Researcher: An arginine on one strand of the target, a TlpA disulfide reductase family protein from Thermithiobacillus, meets the CDR2 loop of our starting nanobody.

The target is: MSDQAPKPAWWRPGRHWIPHWSTWLILLVAAYFWWRPLAWVSDPMTPAPAISAQLLDGRTFDLNQHRGQVVLINVWAPWCPPCRREMPAMAEYYQANQDRPFTILALADDEEAAVRDFVRKQGIPFPVGLTRQASGLAALGDISRIPTSFIIDKQGRVVHRITGPLHPGRLHSLIDPLL

The nanobody is: QVQLVESGGGPVEAGGSLRLSCAASGRTLGAYSMAWFRQAPGKEREFLSVLYRSDGSTSIADSVKGRFTMSRDPAKITVYLQMNGLKPEDTAVYYCAAVPAGLFRLDNPDADVDDWGQGTQVTVSS

Predicted structure:
Amino acid sequence: MSDQAPKPAWWRPGRHWIPHWSTWLILLVAAYFWWRPLAWVSDPMTPAPAISAQLLDGRTFDLNQHRGQVVLINVWAPWCPPCRREMPAMAEYYQANQDRPFTILALADDEEAAVRDFVRKQGIPFPVGLTRQASGLAALGDISRIPTSFIIDKQGRVVHRITGPLHPGRLHSLIDPLL
Amino acid sequence: QVQLVESGGGPVEAGGSLRLSCAASGRTLGAYSMAWFRQAPGKEREFLSVLYRSDGSTSIADSVKGRFTMSRDPAKITVYLQMNGLKPEDTAVYYCAAVPAGLFRLDNPDADVDDWGQGTQVTVSS
Repeated sequence: MSDQAPKPAWWRPGRHWIPHWSTWLILLVAAYFWWRPLAWVSDPMTPAPAISAQLLDGRTFDLNQHRGQVVLINVWAPWCPPCRREMPAMAEYYQANQDRPFTILALADDEEAAVRDFVRKQGIPFPVGLTRQASGLAALGDISRIPTSFIIDKQGRVVHRITGPLHPGRLHSLIDPLL
Repeated sequence: QVQLVESGGGPVEAGGSLRLSCAASGRTLGAYSMAWFRQAPGKEREFLSVLYRSDGSTSIADSVKGRFTMSRDPAKITVYLQMNGLKPEDTAVYYCAAVPAGLFRLDNPDADVDDWGQGTQVTVSS
């Protein structure tokens, strides 16, 4: 407490200059922290790299030709138990959204014969390719842990990256708002 | 497994048209790409067309391109083969086939067929 500041003559300490300016500072700081995600959010919405893959049917999936659609890129393998456990939910979600601007590119890390056998036995309805026959995957970041999924919005931006299996509730919460 | 029933075959005059239907039951068509084949007497089974599960697009064999088209009904349980400008050479048994989604390949179209229909006879008279 300073004795030189211009203070009220008949009132002493301590106060009260608890001034509305400190209230405004608190509000500004709160507003700053509340608005930070809006103003400073850089890149969970990064433009997706150029990705293409040869599908099991011999056709090419080119991510750039899927603007206007939400794309779920899933990196998996038939030998991966958590990958196998997520497939029924992904198949159900894919089939339920066939009339929506949505598709899946499932890229398997295994030999073609093993992947074909799995697709046949499990009745996988969505597009499947091999990681070894895909280009541009490294630009998505680390995919060494599987399953790993990337959700690409209609504008071709990576909006979600998920490591680990996708459960039905997670598929709906992450993808439905983007459709 | 899918049970497939073809219909719409029969006799037709040269230059005429037929529309074949393939009704599927057992599993949804959503798990399969659907294809049409034919087999003329004494010949090997010939691929005609496929409707891809992933995007609903079609591929038509060059031998019948421009004359045959493939489509699906809005309910996605029946596929059609529209055959126009029929010739006596088109006389054959026509088969519907179901291929697990994503496994169909144009360079080997019958390799991954899970289920065949029993066939419907098309006879084109001159």

Modeller: All structures and binding outcomes here are predicted, not measured. Numbering runs sequentially along each chain, with no antibody scheme, making that arginine R59.

Researcher: Is the S33->D candidate predicted to bind worse than the starting design?

Modeller: No, far better, and it becomes the current lead. Neither side chain at this CDR1 position keeps a target contact. Elsewhere, binder P100 settles against target R120 while binder A101 leaves target P125. The benefit may be indirect, since the contacts don't readily explain it.

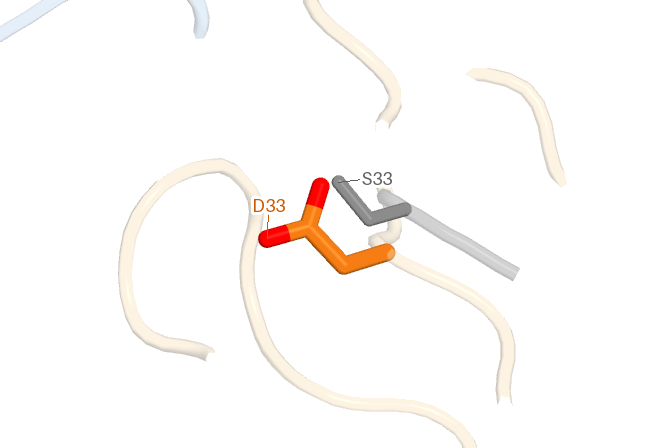
S33->D, with the old side chain gray and the new orange; target residues, blue in close-ups, are too distant to appear. Throughout, dashed lines are the polar contacts of just the one model drawn; a bond that most other predictions lack is treated as absent in the text.

Researcher: How does S54->M affect the computed favourability of binding?

Modeller: It goes down. This CDR2 serine hydrogen-bonds to target R59, whereas methionine lies against target F126 and P127, apparently a poor exchange.

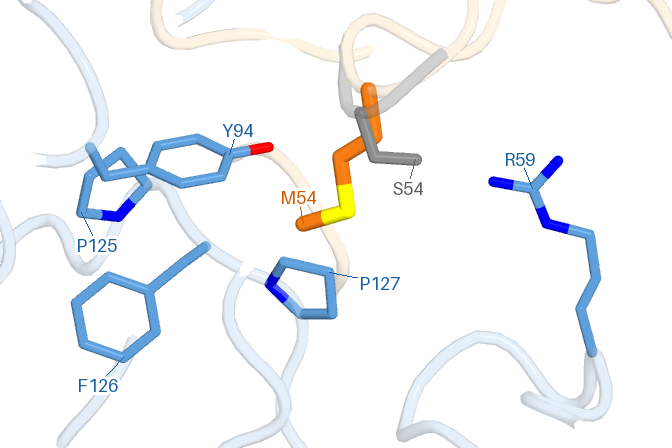
S54->M with target R59, F126 and P127.

Researcher: Does S54->W help or hurt?

Modeller: Neither, in the prediction, so serine stays. Tryptophan loses the hydrogen bond to target R59 but rests against target L55, R59, F61 and P127, with a backbone hydrogen bond to Y94. That broader contact may just repay the loss.

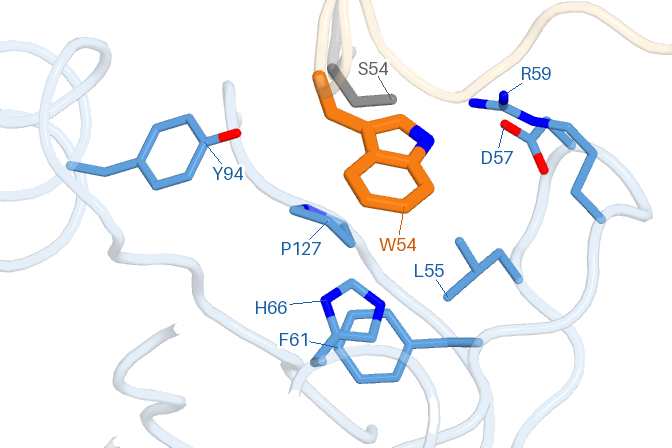
S54->W with target L55, R59, F61, Y94 and P127.

Researcher: Is G102->N predicted to strengthen binding?

Modeller: Yes, greatly, and it joins D33 in the current lead. The CDR3 glycine only grazes target L56 and D57. Asparagine nestles among target L56, V119, P127 and V128 and hydrogen-bonds to the backbone of I124, F126 and V128. Its amide both donates and accepts hydrogen bonds, which probably suits that backbone. The gain comes despite binder S57 losing its bond to target R59 and binder P100 leaving target R120.

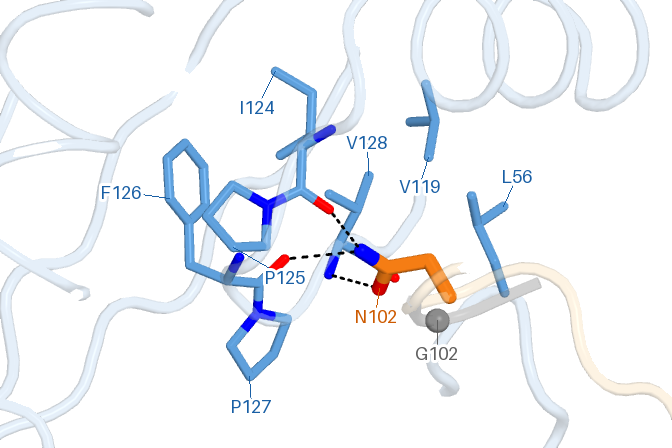
G102->N with target L56, V119 and I124 through V128.

Researcher: Is D110->Y expected to bind worse than the current lead?

Modeller: No, about equally, and it isn't kept. Neither residue at this CDR3 position steadily touches the target. Contacts shift elsewhere, with binder R53 replacing binder A101 against target P125, for example, but bring no net benefit.

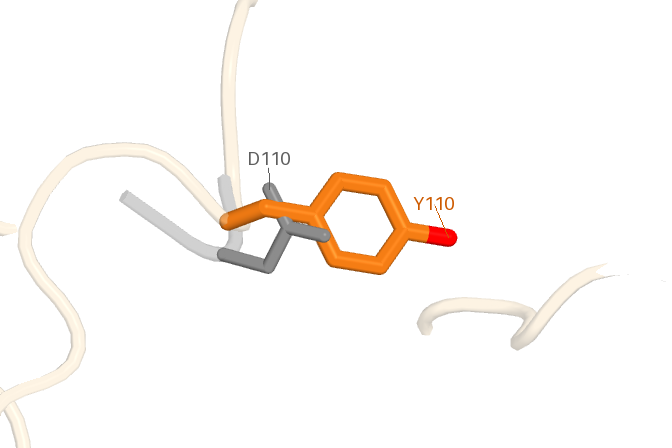
D110->Y, with no target residue near enough to draw.

Researcher: What does N102->D do to the favourability of binding?

Modeller: It falls steeply in the prediction. The candidate has no reliable pose to compare with asparagine's. Aspartate is similar in size, but its side chain cannot donate hydrogen bonds to backbone carbonyls, and its charge is probably costly among nonpolar target residues.

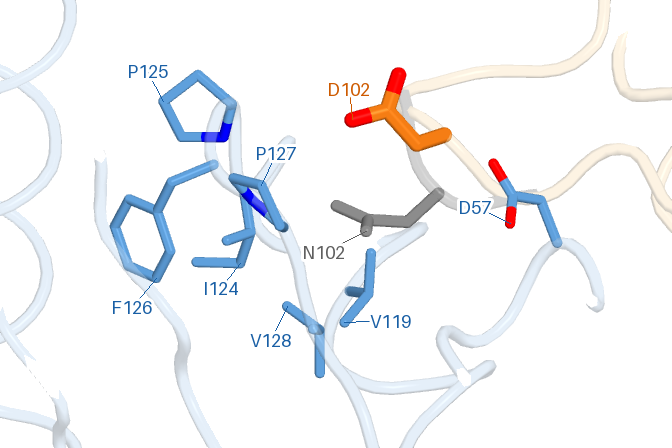
N102->D with target D57, V119 and I124 through V128.

Researcher: Does A31->M help or hurt?

Modeller: It hurts predicted binding. This CDR1 alanine skims target Q95 and P125, while methionine presses against P125. The added contact doesn't explain the decline.

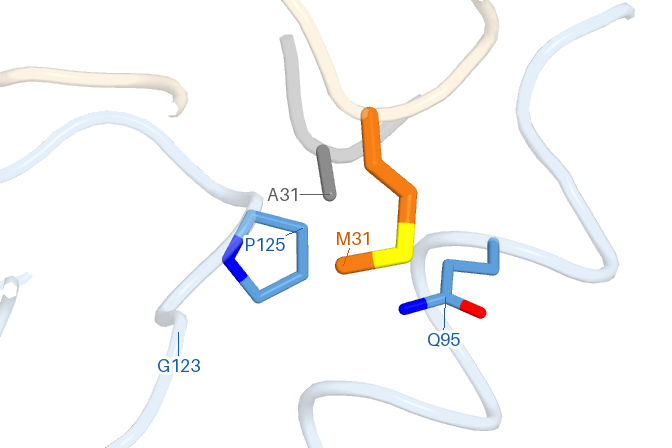
A31->M with target Q95, G123 and P125.

Researcher: Is R105->Y predicted to bind more strongly?

Modeller: No, far more weakly. The CDR3 arginine lies against target R116 despite their shared positive charge. Tyrosine instead contacts target D57 and G58, where its ring may be poorly accommodated.

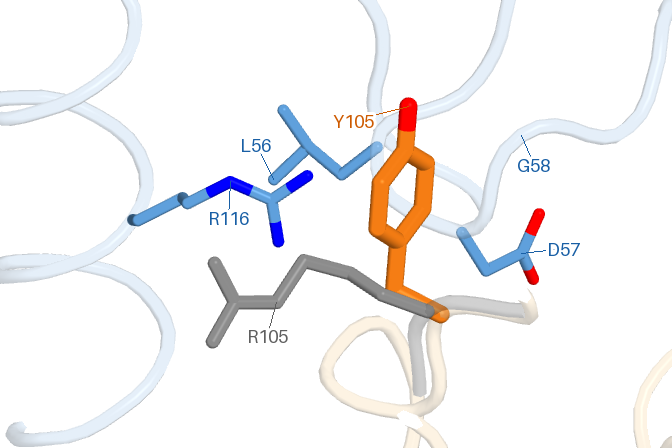
R105->Y with target D57, G58 and R116.

Researcher: Is F104->N a worse binder in the model?

Modeller: Yes, far worse, with no dependable placement on the target. This CDR3 phenylalanine only brushes target L56 and D57, too little to explain the drop. Its ring may support the loop's shape.

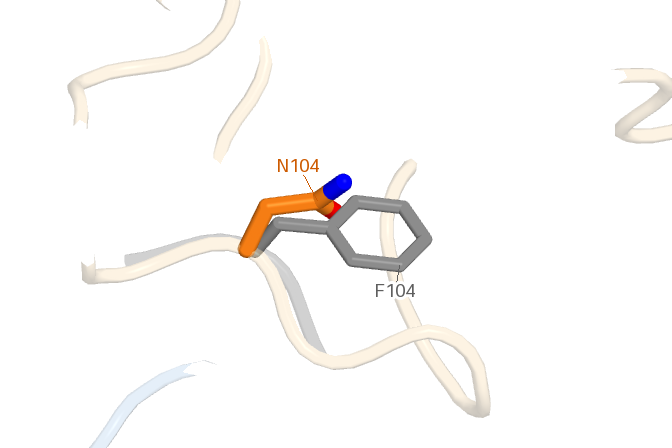
F104->N, with no target residue within drawing range.

Researcher: How does predicted favourability respond to Y52->K?

Modeller: It drops sharply. The CDR2 tyrosine rests on target D57 and R59, while the lysine candidate finds no convincing pose. A flexible, charged chain probably cannot replace a flat ring there.

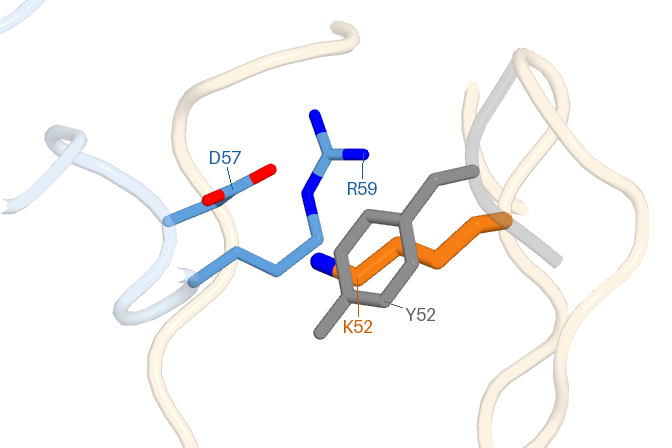
Y52->K with target D57 and R59.

Researcher: Does G30->L help or hurt?

Modeller: It hurts modelled binding. The CDR1 glycine lightly touches target Q95, Q98 and P125, and leucine leans on Q98. The loop may need glycine's small size or flexibility more than that contact.

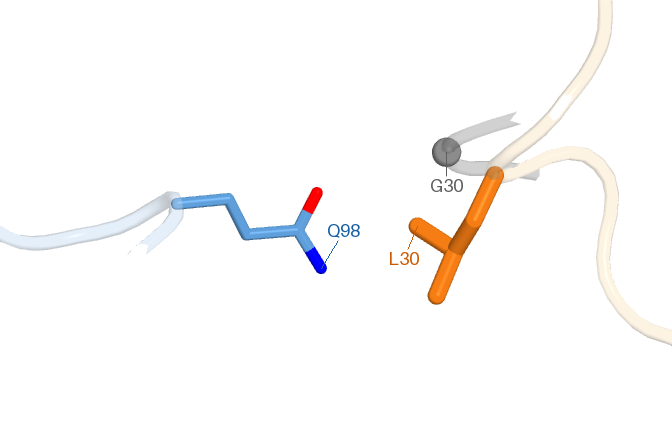
G30->L with target Q98.

Researcher: Should we expect stronger binding from R105->S?

Modeller: No, it appears comparable, so arginine stays. Serine gives up the packing against target R116 but also removes the repulsion, and these may cancel. Tyrosine's penalty therefore probably comes from adding the ring rather than losing arginine.

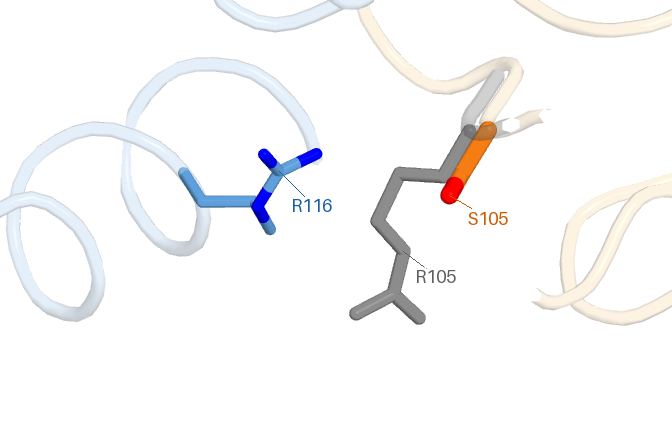
R105->S with target R116.

Researcher: Is Y52->E predicted to bind worse than the current lead?

Modeller: Yes, much worse. Tyrosine's fit against target D57 and R59 gives way to an uncertain pose. Either charge now fares badly beside this oppositely charged pair, suggesting that the ring matters.

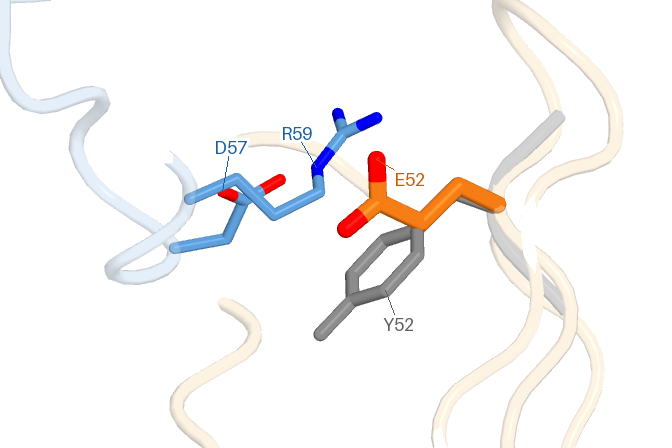
Y52->E laid onto the earlier design's pose, with target D57 and R59.

Researcher: How does S54->K affect computed favourability?

Modeller: It goes far down, and no trustworthy pose emerges. Lysine would replace serine's hydrogen bond to target R59 with a positive charge near that arginine, plausibly explaining why it fares worse than methionine or tryptophan.

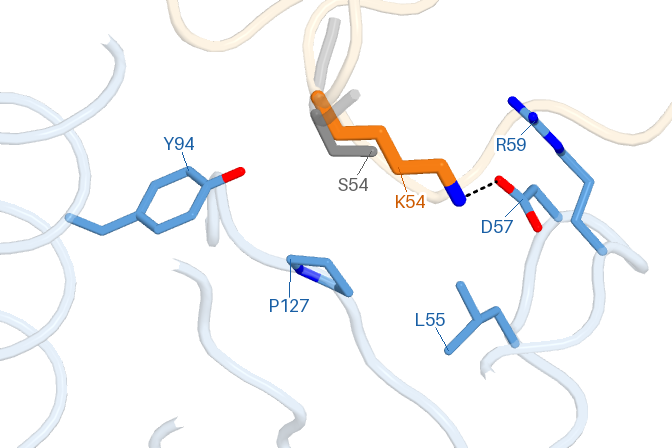
S54->K with target D57, R59 and P127.

Researcher: Does T28->Y help or hurt?

Modeller: Neither, by prediction, and threonine stays. It has no lasting target contact in CDR1, and tyrosine only just reaches target Q95, so the position seems peripheral.

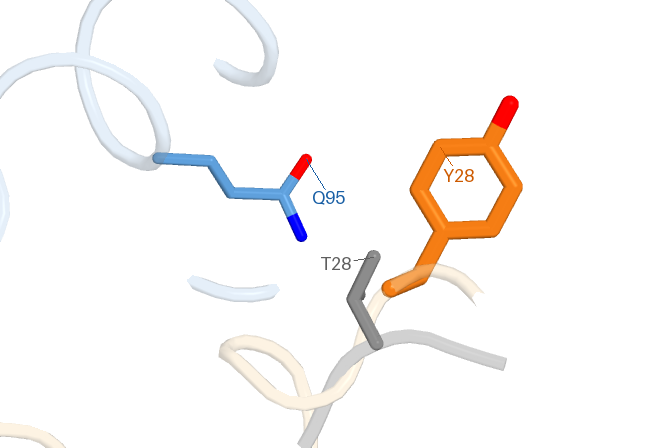
T28->Y with target Q95.

Researcher: Is N102->F predicted to bind more tightly?

Modeller: No, far more weakly. Phenylalanine lies against target P125, F126 and P127 but loses asparagine's hydrogen bonds to the target backbone. Binder Y52 also leaves target D57, and binder S54 leaves target P127. Nonpolar bulk seems no substitute for the amide.

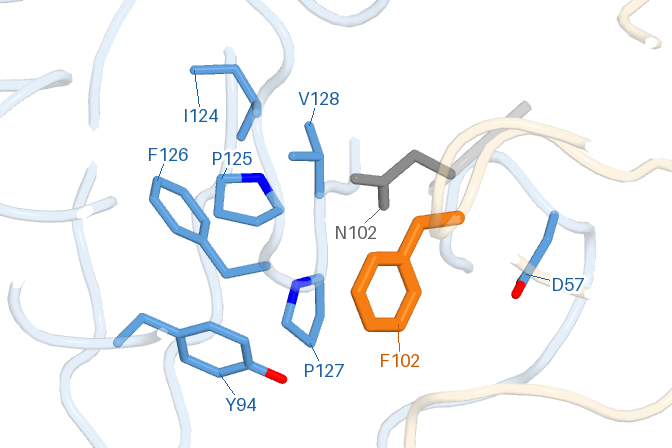
N102->F with target D57 and I124 through V128.

Researcher: Does L103->G make modelled binding worse?

Modeller: Yes, by a wide margin. This CDR3 leucine sits against target R120, whereas glycine holds no contact, and binder N102 also loses touch with target L56. Leucine may both cover the target helix and steady its own loop.

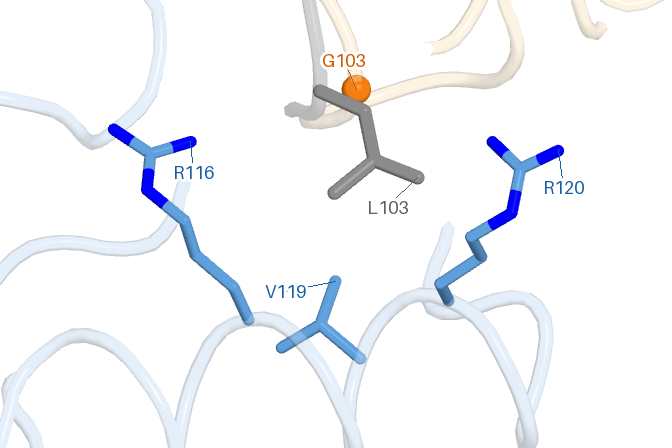
L103->G with target R116, V119 and R120.

Researcher: What happens to predicted favourability with Y52->F?

Modeller: It goes up, and this candidate becomes the current lead. Phenylalanine rests on target D57 and R59 as tyrosine does, so the contacts don't explain the gain. Dropping the hydroxyl may lower the cost of shedding water while preserving the ring.

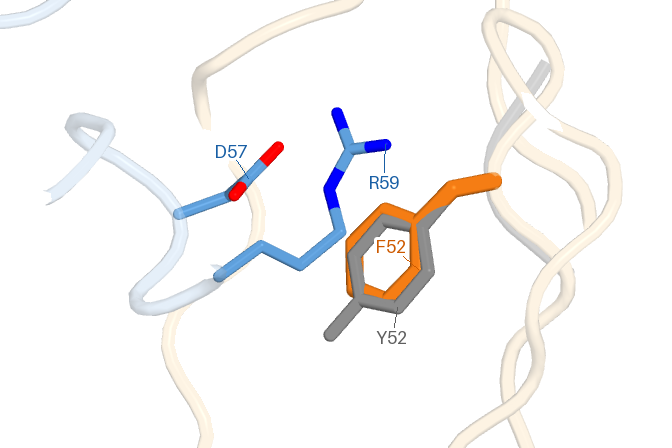
Y52->F with target D57 and R59.

Researcher: Which design is best overall?

Modeller: S33->D/Y52->F/G102->N, which has a confidently modelled interface and is predicted to bind far better than the start.

Its sequence is: QVQLVESGGGPVEAGGSLRLSCAASGRTLGAYDMAWFRQAPGKEREFLSVLFRSDGSTSIADSVKGRFTMSRDPAKITVYLQMNGLKPEDTAVYYCAAVPANLFRLDNPDADVDDWGQGTQVTVSS

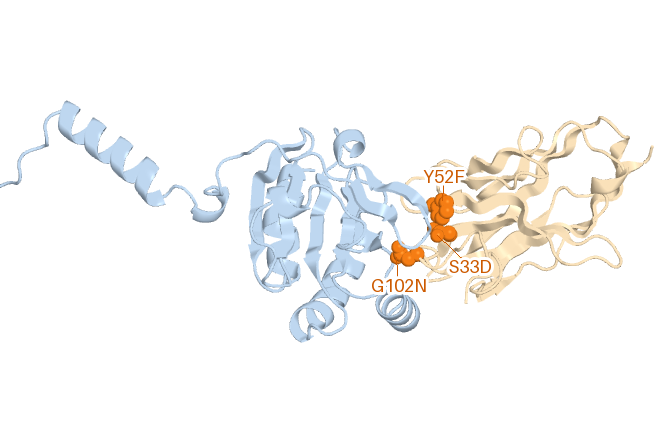
The final complex, with the target pale blue, the binder pale orange and the side chains of S33->D/Y52->F/G102->N as orange spheres.

Researcher: What does this target want from a binder?

Modeller: In CDR3, the predictions favour asparagine at binder 102, bonding to the backbone of target I124, F126 and V128. Beside it they favour leucine at 103 against target R120, and phenylalanine at 104, perhaps as support. In CDR2, they favour an aromatic ring at 52, preferably phenylalanine, over target D57 and R59. Serine at binder 54 hydrogen-bonds to that arginine, though tryptophan does about as well. Aspartate is strongly preferred to serine at binder 33, for unclear reasons, despite ending up near the like charge of target D57.

Binder D55, K76 and D112 form salt bridges with target R59, D99 and R120 respectively, though no candidate tests them.

The predictions argue against charge at binder 52, lysine or methionine at 54, aspartate or phenylalanine at 102, stripping the nonpolar side chains from 103 or 104, tyrosine at 105, and added bulk at 30 or 31.